A nanobody against the molybdopterin synthase sulfur carrier subunit

The surface this nanobody covers is a stretch of beta strands, with exposed leucines and isoleucines bordered by polar and charged residues. It belongs to the molybdopterin synthase sulfur carrier subunit from Candidatus Marsarchaeota. All structures and binding outcomes here are computed rather than measured.

Target sequence: MSVEVKGLGWLKNYLGEGKTIKINGRVKLIELITDLFNEKKEAISRIIKDGKISQSVIILLNGSDARLYNDAQTEITDGDQITIIPVVHGG

Starting nanobody: EVQLVESGGGLVQPGGSLTLSCAASGFTDGIDMMAWYRQAPGKKRELVAYIEDGGNTDYMKSVKGRFTISRDNAKNSVYLQMNSLRAEDTAVYYCAAINLALRLVYWGQGTLVTVSS

The two are predicted to dock like this:
Amino acid sequence: MSVEVKGLGWLKNYLGEGKTIKINGRVKLIELITDLFNEKKEAISRIIKDGKISQSVIILLNGSDARLYNDAQTEITDGDQITIIPVVHGG
Amino acid sequence: EVQLVESGGGLVQPGGSLTLSCAASGFTDGIDMMAWYRQAPGKKRELVAYIEDGGNTDYMKSVKGRFTISRDNAKNSVYLQMNSLRAEDTAVYYCAAINLALRLVYWGQGTLVTVSS
Repeated sequence: MSVEVKGLGWLKNYLGEGKTIKINGRVKLIELITDLFNEKKEAISRIIKDGKISQSVIILLNGSDARLYNDAQTEITDGDQITIIPVVHGG
Repeated sequence: EVQLVESGGGLVQPGGSLTLSCAASGFTDGIDMMAWYRQAPGKKRELVAYIEDGGNTDYMKSVKGRFTISRDNAKNSVYLQMNSLRAEDTAVYYCAAINLALRLVYWGQGTLVTVSS
């Protein structure tokens, strides 16, 4: 099972042109983000704050805003397409 | 009322070309970014290309060199030129507009592109 993650703006420094992430069953978005950024708390804190998606980013899950599902606790499954977009343009 | 209207989809042979258009209206604030997404049968919707207000663009790996996104600010429109089309490019293509300050994403209804012999 795998998911695709693409990041715009400053996120390209971490994700390049995107990453394919292998998952075992269903994982939560917050767990995926924490693992993907290899516990780098500076980067993670710009994406996840107080257990919720930071107001500094928009996260699209298959084109829909993840805040409309279960926020950072949204379940991620096989074939999901995640795009992380910084609210503040540039870097 | 915000509206995004896509056009230009159709049936095309492998190796062919199509130009998709998306006309945007009803925005009171600036649009920071416009993008094309696509959804193939049995798959999730994925980002194809985007263009920022300042003109910067980027593309998914599989379409680089074949697709070109462009914007006409006078017509408030975004385009996707698709060349060297392949069967795997078959999908419904959606236009998206993103207002970063309001953290809002707007979608069109989609236009179907079918690449088949």

Numbering runs sequentially along each chain, without an antibody scheme. Each candidate is made from the template, the best design so far, and compared with it. Edits are dropped unless the candidate becomes the template.

The first candidate, D53N+L104P, changes binder Asp53 in CDR2 and Leu104 in CDR3, neither in steady contact with the target. As a result, predicted affinity falls. The new residues make no lasting contact either, but binder Leu47 leaves target Lys6, and binder Tyr50 loses its hydrogen bond to target Lys12. Proline may distort CDR3, though its effect is not isolated.

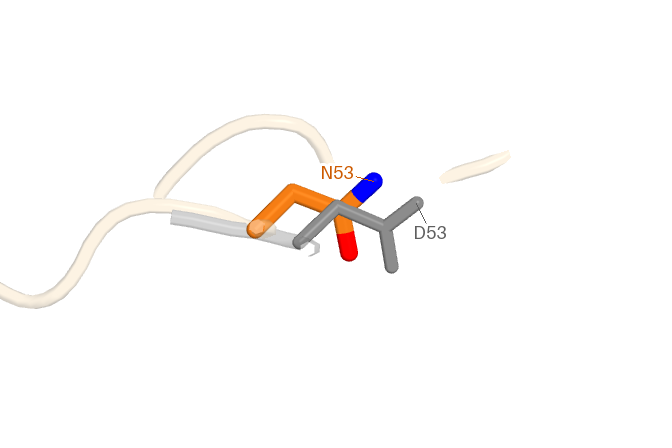
D53N, with the old side chain gray and the new one orange; target residues, blue in the close-ups, are too distant to appear here. In every panel, a dashed line is a polar contact in that particular model; a bond that most other predictions lack is treated as absent in the text.

E52Y+R103D changes binder Glu52, a CDR2 residue with no steady partner, and Arg103 in CDR3, which lies against target Gln55, Ile58, Arg67 and Val87 and hydrogen-bonds to the Gln55 backbone. This variant's predicted affinity sinks far below the template's. It cannot be placed reliably on the target, plausibly because short, acidic aspartate cannot replace arginine's reach or donate its hydrogen bond.

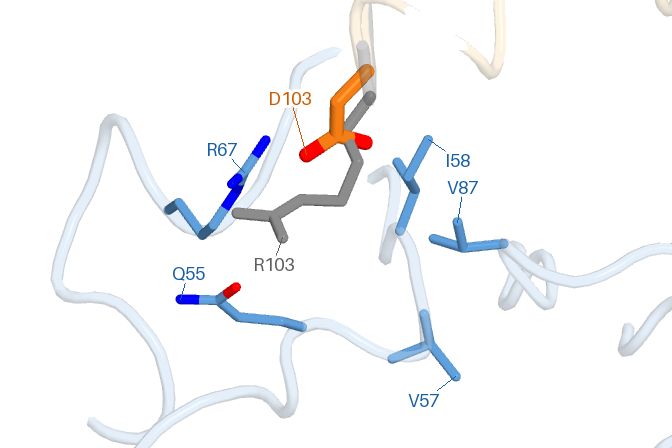
R103D, overlaid on the template's pose, with target Gln55, Ile58, Arg67 and Val87.

A101R lengthens binder Ala101, a CDR3 residue without steady target contact. In terms of predicted binding, the candidate is on par with the template and is not kept. The arginine finds no partner and may simply face solvent.

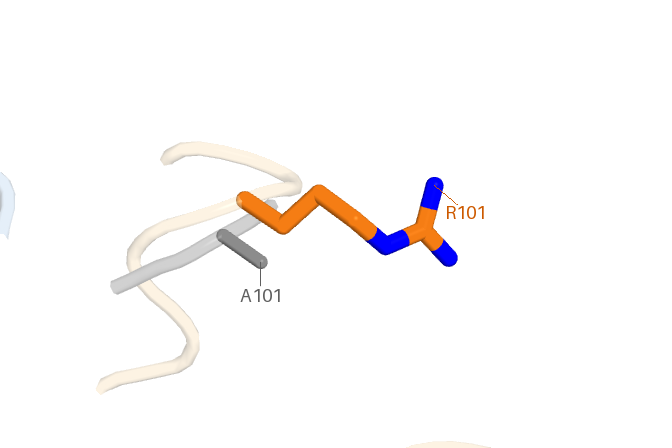
A101R, with no target residue close enough to draw.

E52S+L100V+R103D changes binder Glu52 and Arg103 again, along with CDR3's Leu100, which rests on target Val87. In this variant, the modelled interaction is greatly weakened. No dependable pose emerges, and the recurring R103D is the natural suspect.

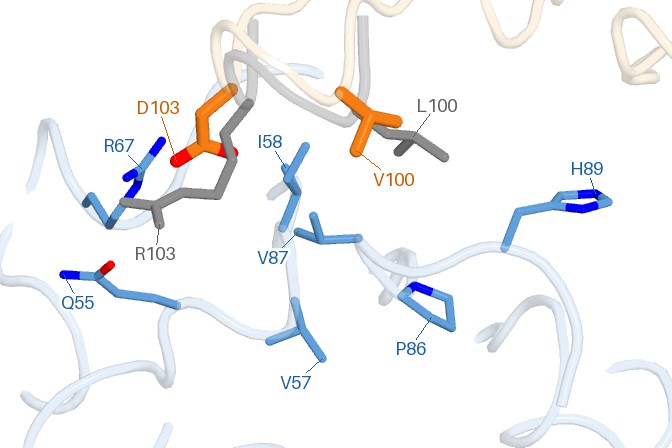
R103D+L100V, overlaid on the template's pose, with target Gln55, Ile58, Arg67 and Val87.

Y59D+I98L+R103Y replaces binder Arg103 and two lightly engaged residues: CDR2's Tyr59, grazing target Lys6, and CDR3's Ile98, grazing target Ile58 and Ile85. Carrying these edits, the modelled complex appears far less stable than the template's. Its geometry is uncertain. Tyrosine may be a poor substitute for arginine, but the other edits could contribute.

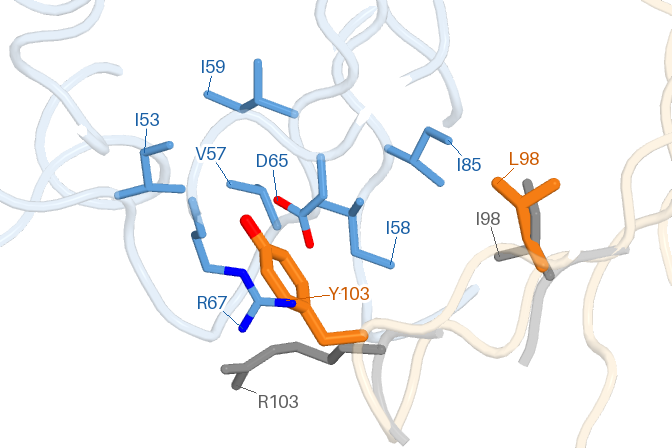
R103Y+I98L, overlaid on the template's pose, with target Ile58, Asp65, Arg67 and Ile85.

Y50N+D58Q alters the CDR2 partners of target Lys12. Binder Asp58 forms a salt bridge to it, while binder Tyr50 hydrogen-bonds to it and leans on target Leu8. Incorporating the pair is expected to reduce affinity. The new contacts cannot be assigned with confidence, and either the lost charge or the lost hydrophobic surface could be responsible.

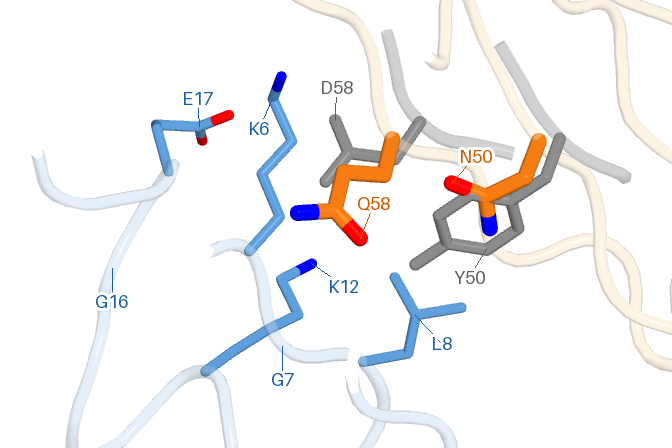
D58Q+Y50N with target Lys6, Leu8, Lys12 and Glu17.

D32N+M34I+N56D changes binder Asp32 and Met34 in CDR1 and Asn56 in CDR2, none steadily touching the target. As a result, predicted affinity is gained, and this candidate becomes the template. The new residues also lack steady partners, so direct contacts do not explain the gain.

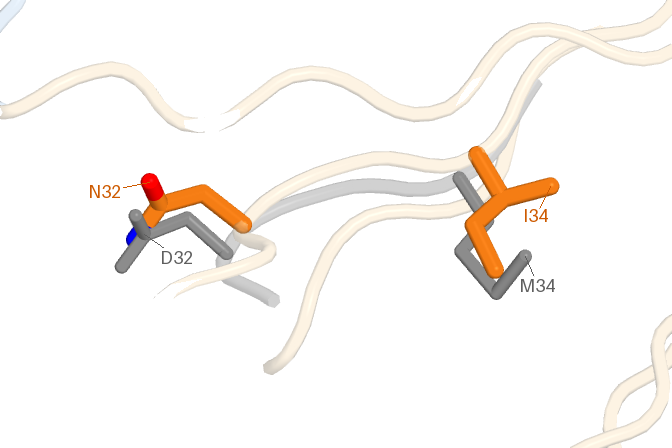
D32N+M34I, with no target residue within drawing range.

Y50V shrinks binder Tyr50, the residue touching target Leu8 and Lys12. The variant's predicted affinity rises far above the template's, and the edit is carried forward. Val50 keeps the Leu8 contact and gives up the Lys12 hydrogen bond, while the backbone of binder Tyr59 gains one to target Lys6. A compact hydrophobic side chain probably lets CDR2 settle closer to the target strand.

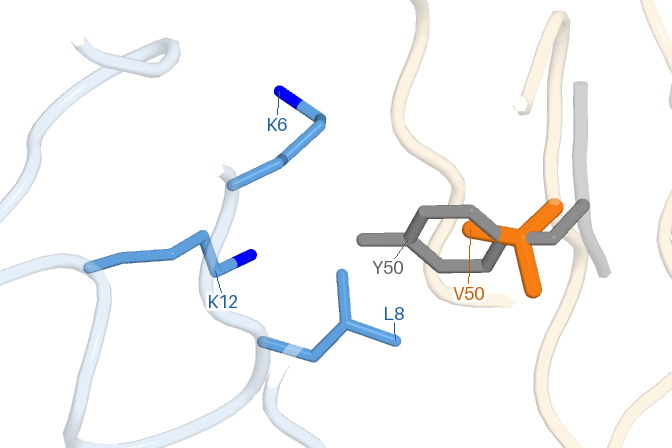
Y50V with target Lys6, Leu8 and Lys12.

L100I reshapes binder Leu100, which now only brushes target Ile58, Ile85, Pro86 and Val87. In terms of predicted binding, the candidate is level with the template, which stays. Ile100 sits more firmly on target Ile58, Ile85 and Val87, and binder Lys44 gains a hydrogen bond to the backbone of target Asp78. Extra contacts need not bring a net benefit.

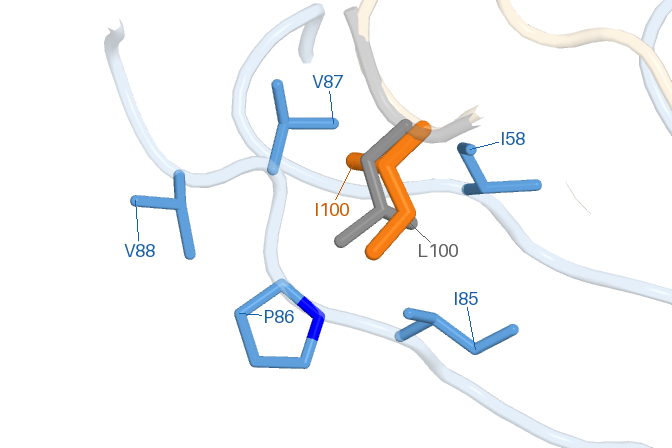
L100I with target Ile58, Ile85, Pro86 and Val87.

E52S+L100D+V105F changes the binder's unengaged Glu52, Leu100 beside that hydrophobic patch, and CDR3's Val105, which skims target Leu60. In this variant, the computed interaction is much weaker. No reliable pose is found. Placing aspartate against nonpolar residues is a likely cost, and the phenylalanine may add crowding.

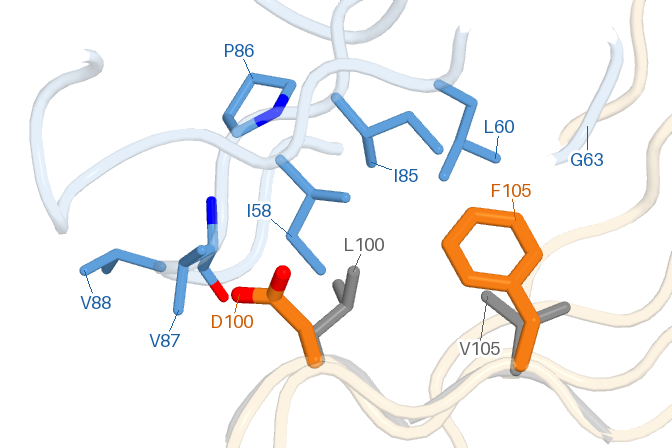
L100D+V105F, overlaid on the template's pose, with target Ile58, Leu60, Ile85 and Val87.

I98L+L100I exchanges isomers at binder Ile98 and Leu100, both lightly touching the patch around target Ile85. Carrying the pair, the modelled complex appears less stable than the template's. Leu98 grazes target Leu60 and Ile85, while Ile100 rests on target Ile58 and Val87. Since L100I alone is neutral, I98L probably causes the loss, by itself or in combination.

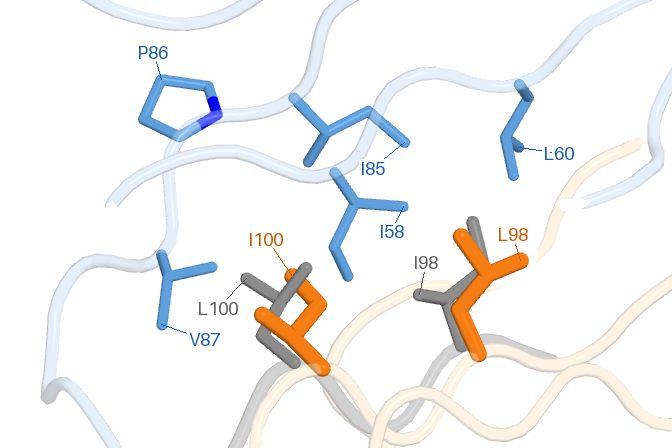
L100I+I98L with target Ile58, Leu60, Ile85 and Val87.

M33F+E52Y+L100F puts aromatic rings at binder Glu52, Leu100 and CDR1's Met33, which lies across target Leu8 and Ile85. Incorporating them is predicted to reduce affinity. Phe33 keeps those partners, Tyr52 reaches target His89, and Phe100 meets target Ile85 and Val87. However, binder Tyr37 leaves target Gly63 and binder Arg103 leaves target Ile58, suggesting that the added bulk disturbs the fit.

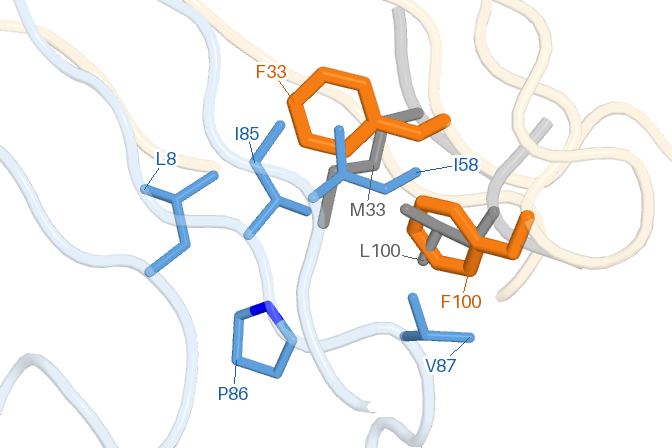
L100F+M33F with target Leu8, Ile58, Ile85 and Val87.

D53N+N99S changes binder Asp53 and CDR3's Asn99, both without steady target contact. As a result, predicted affinity increases, and this candidate becomes the template. Neither new residue engages the target, but binder Val105 now sits against target Leu60, perhaps through a shift in CDR3. D53N is tolerated here, which casts more suspicion on the earlier L104P.

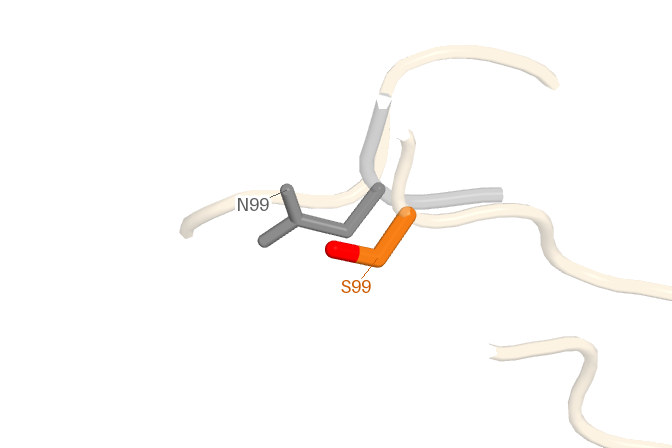
N99S, with no target residue near enough to show.

D29F+D56N changes binder Asp29 in CDR1 and reverts Asp56 in CDR2, neither of which has a steady partner. In this variant, the predicted interaction is weakened. The new residues stay unengaged, while binder Lys44 loses packing against target Asp80 and binder Leu47 loses its backbone hydrogen bond to target Gln81. The effect seems indirect, and its route is unclear.

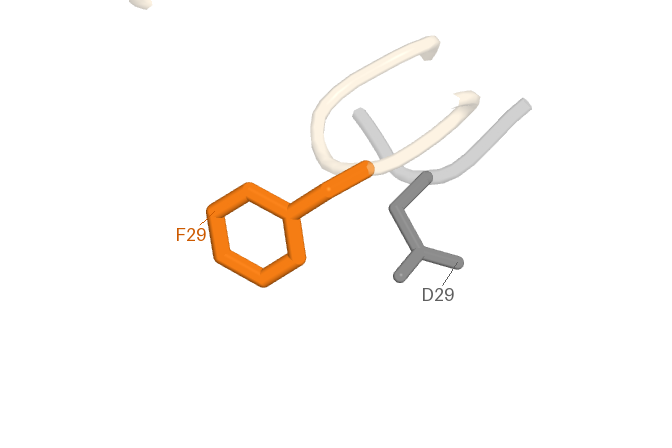
D29F, with no target residue in range.

D58Q+R103Y replaces binder Asp58, now salt-bridged to target Lys6 and Lys12, and binder Arg103, now hydrogen-bonded to the backbone of target Gln55 and Val57. Carrying both edits, the modelled complex appears far less stable than the template's. Its pose is unresolved, probably because polar anchors in both CDR2 and CDR3 are removed.

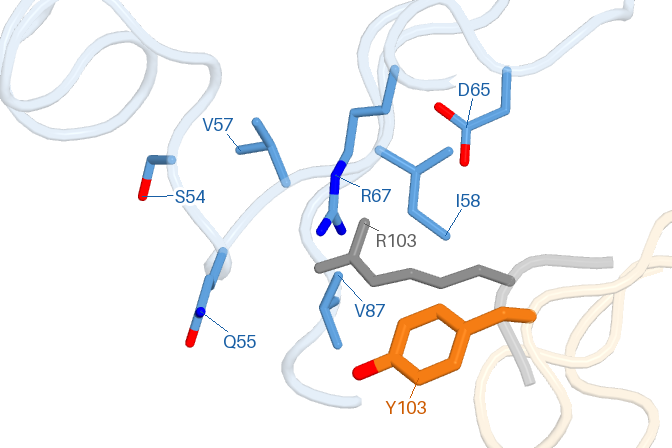
R103Y, overlaid on the template's pose, with target Gln55, Val57, Ile58 and Arg67.

V50W+Y59D changes binder Val50, on target Leu8, and binder Tyr59, whose backbone bonds to target Lys6. Incorporating the pair is expected to reduce affinity sharply. Trp50 contacts target Lys6 and Leu8, but Asp59 lacks the backbone bond. Nearby packing rearranges, with binder Met60 meeting target Lys6 and binder Lys61 leaving target Glu17. Like tyrosine, tryptophan may hold CDR2 away from the strand, though Y59D could also contribute.

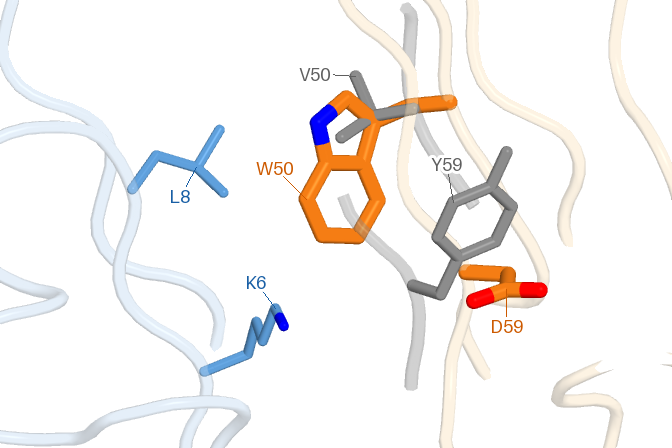
V50W+Y59D with target Lys6 and Leu8.

M33L+L100I+R103T changes binder Met33, on target Leu8 and Ile85, binder Leu100, on target Val87, and the backbone-binding Arg103. In terms of predicted binding, the candidate is far inferior to the template. Ile100 contacts target Ile58 and Val87, but Leu33 only brushes methionine's partners, and Thr103 merely grazes target Asp65 and Arg67. The lost hydrogen bonds and looser CDR1 packing are the likely causes.

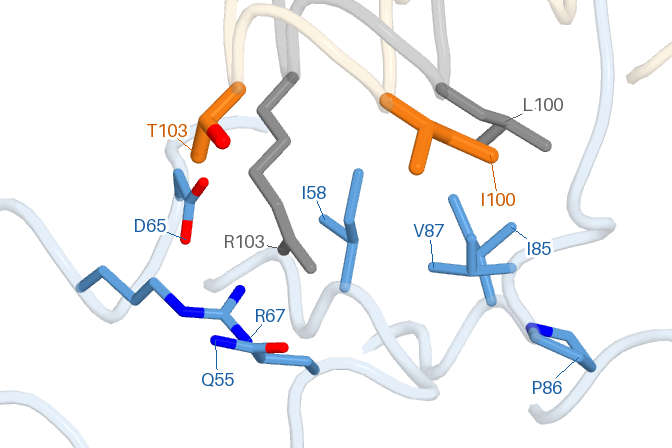
R103T+L100I with target Gln55, Ile58, Asp65, Arg67 and Val87.

R103K+V105T changes binder Arg103, bonded to the target backbone, and binder Val105, on target Leu60. In this variant, the computed interaction is greatly weakened. Lys103 still touches target Ile58 but makes no backbone hydrogen bonds, and Thr105 leaves Leu60, only skimming target Gly63. Positive charge alone seems unable to replace arginine's guanidinium group, although the polar threonine may share the blame.

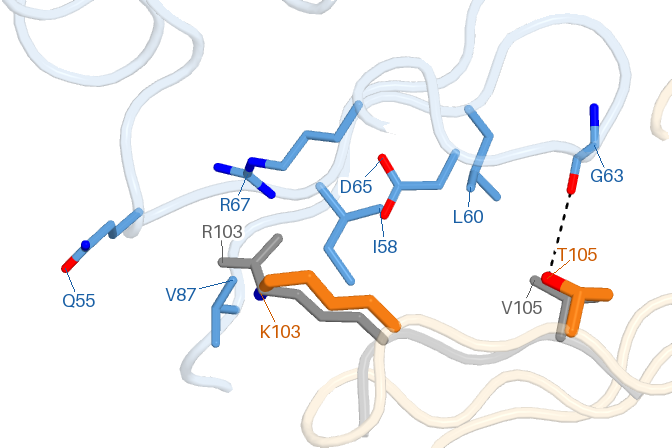
R103K+V105T with target Gln55, Ile58, Leu60, Gly63 and Arg67.

L100H replaces binder Leu100, on target Val87. As a result, predicted affinity drops. His100 still touches Val87, but binder Lys44, Leu47 and Lys61 lose interactions with target Asp80, Gln81 and Gly18, respectively. A polar ring probably suits this hydrophobic patch less well than leucine or isoleucine.

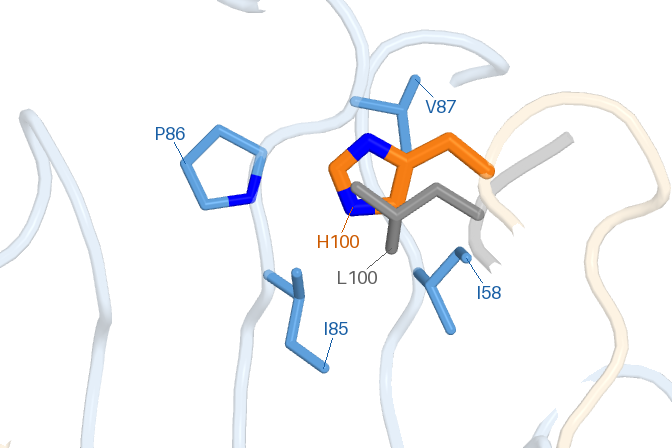
L100H with target Ile58, Ile85, Pro86 and Val87.

The best design carries D32N+M34I+Y50V+D53N+N56D+N99S. Its interface is modelled with confidence, and it is predicted to bind far better than the starting nanobody.

Final sequence: EVQLVESGGGLVQPGGSLTLSCAASGFTDGINMIAWYRQAPGKKRELVAVIENGGDTDYMKSVKGRFTISRDNAKNSVYLQMNSLRAEDTAVYYCAAISLALRLVYWGQGTLVTVSS

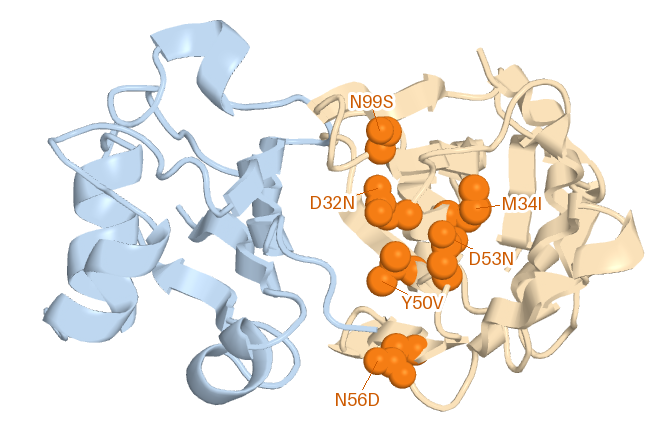
The whole final complex, with the target pale blue, the binder pale orange and side chains that differ from the start as orange spheres.

For this target, the predictions favor nonpolar side chains of modest size over the strands: binder Met33 on target Leu8 and Ile85, binder Val50 on target Leu8, leucine or isoleucine at binder position 100 on target Val87, and binder Val105 on target Leu60. Y50V is the only gain isolated by a single edit, and it seems to make room for the backbone bond from binder Tyr59 to target Lys6.

Around this core, they favor binder Arg103 bonding to the backbone of target Gln55 and Val57, despite the like charge of target Arg67 nearby. Every candidate replacing it fares far worse, though always alongside other edits. They also favor complementary charges, with binder Asp58 facing target Lys6 and Lys12, and the unedited framework residues Lys44 and Lys64 facing target Asp80 and Glu17. They argue against polar residues at binder position 100 and, less certainly because the edits come in groups, against leucine at 98, proline at 104 and added aromatic bulk over the strands.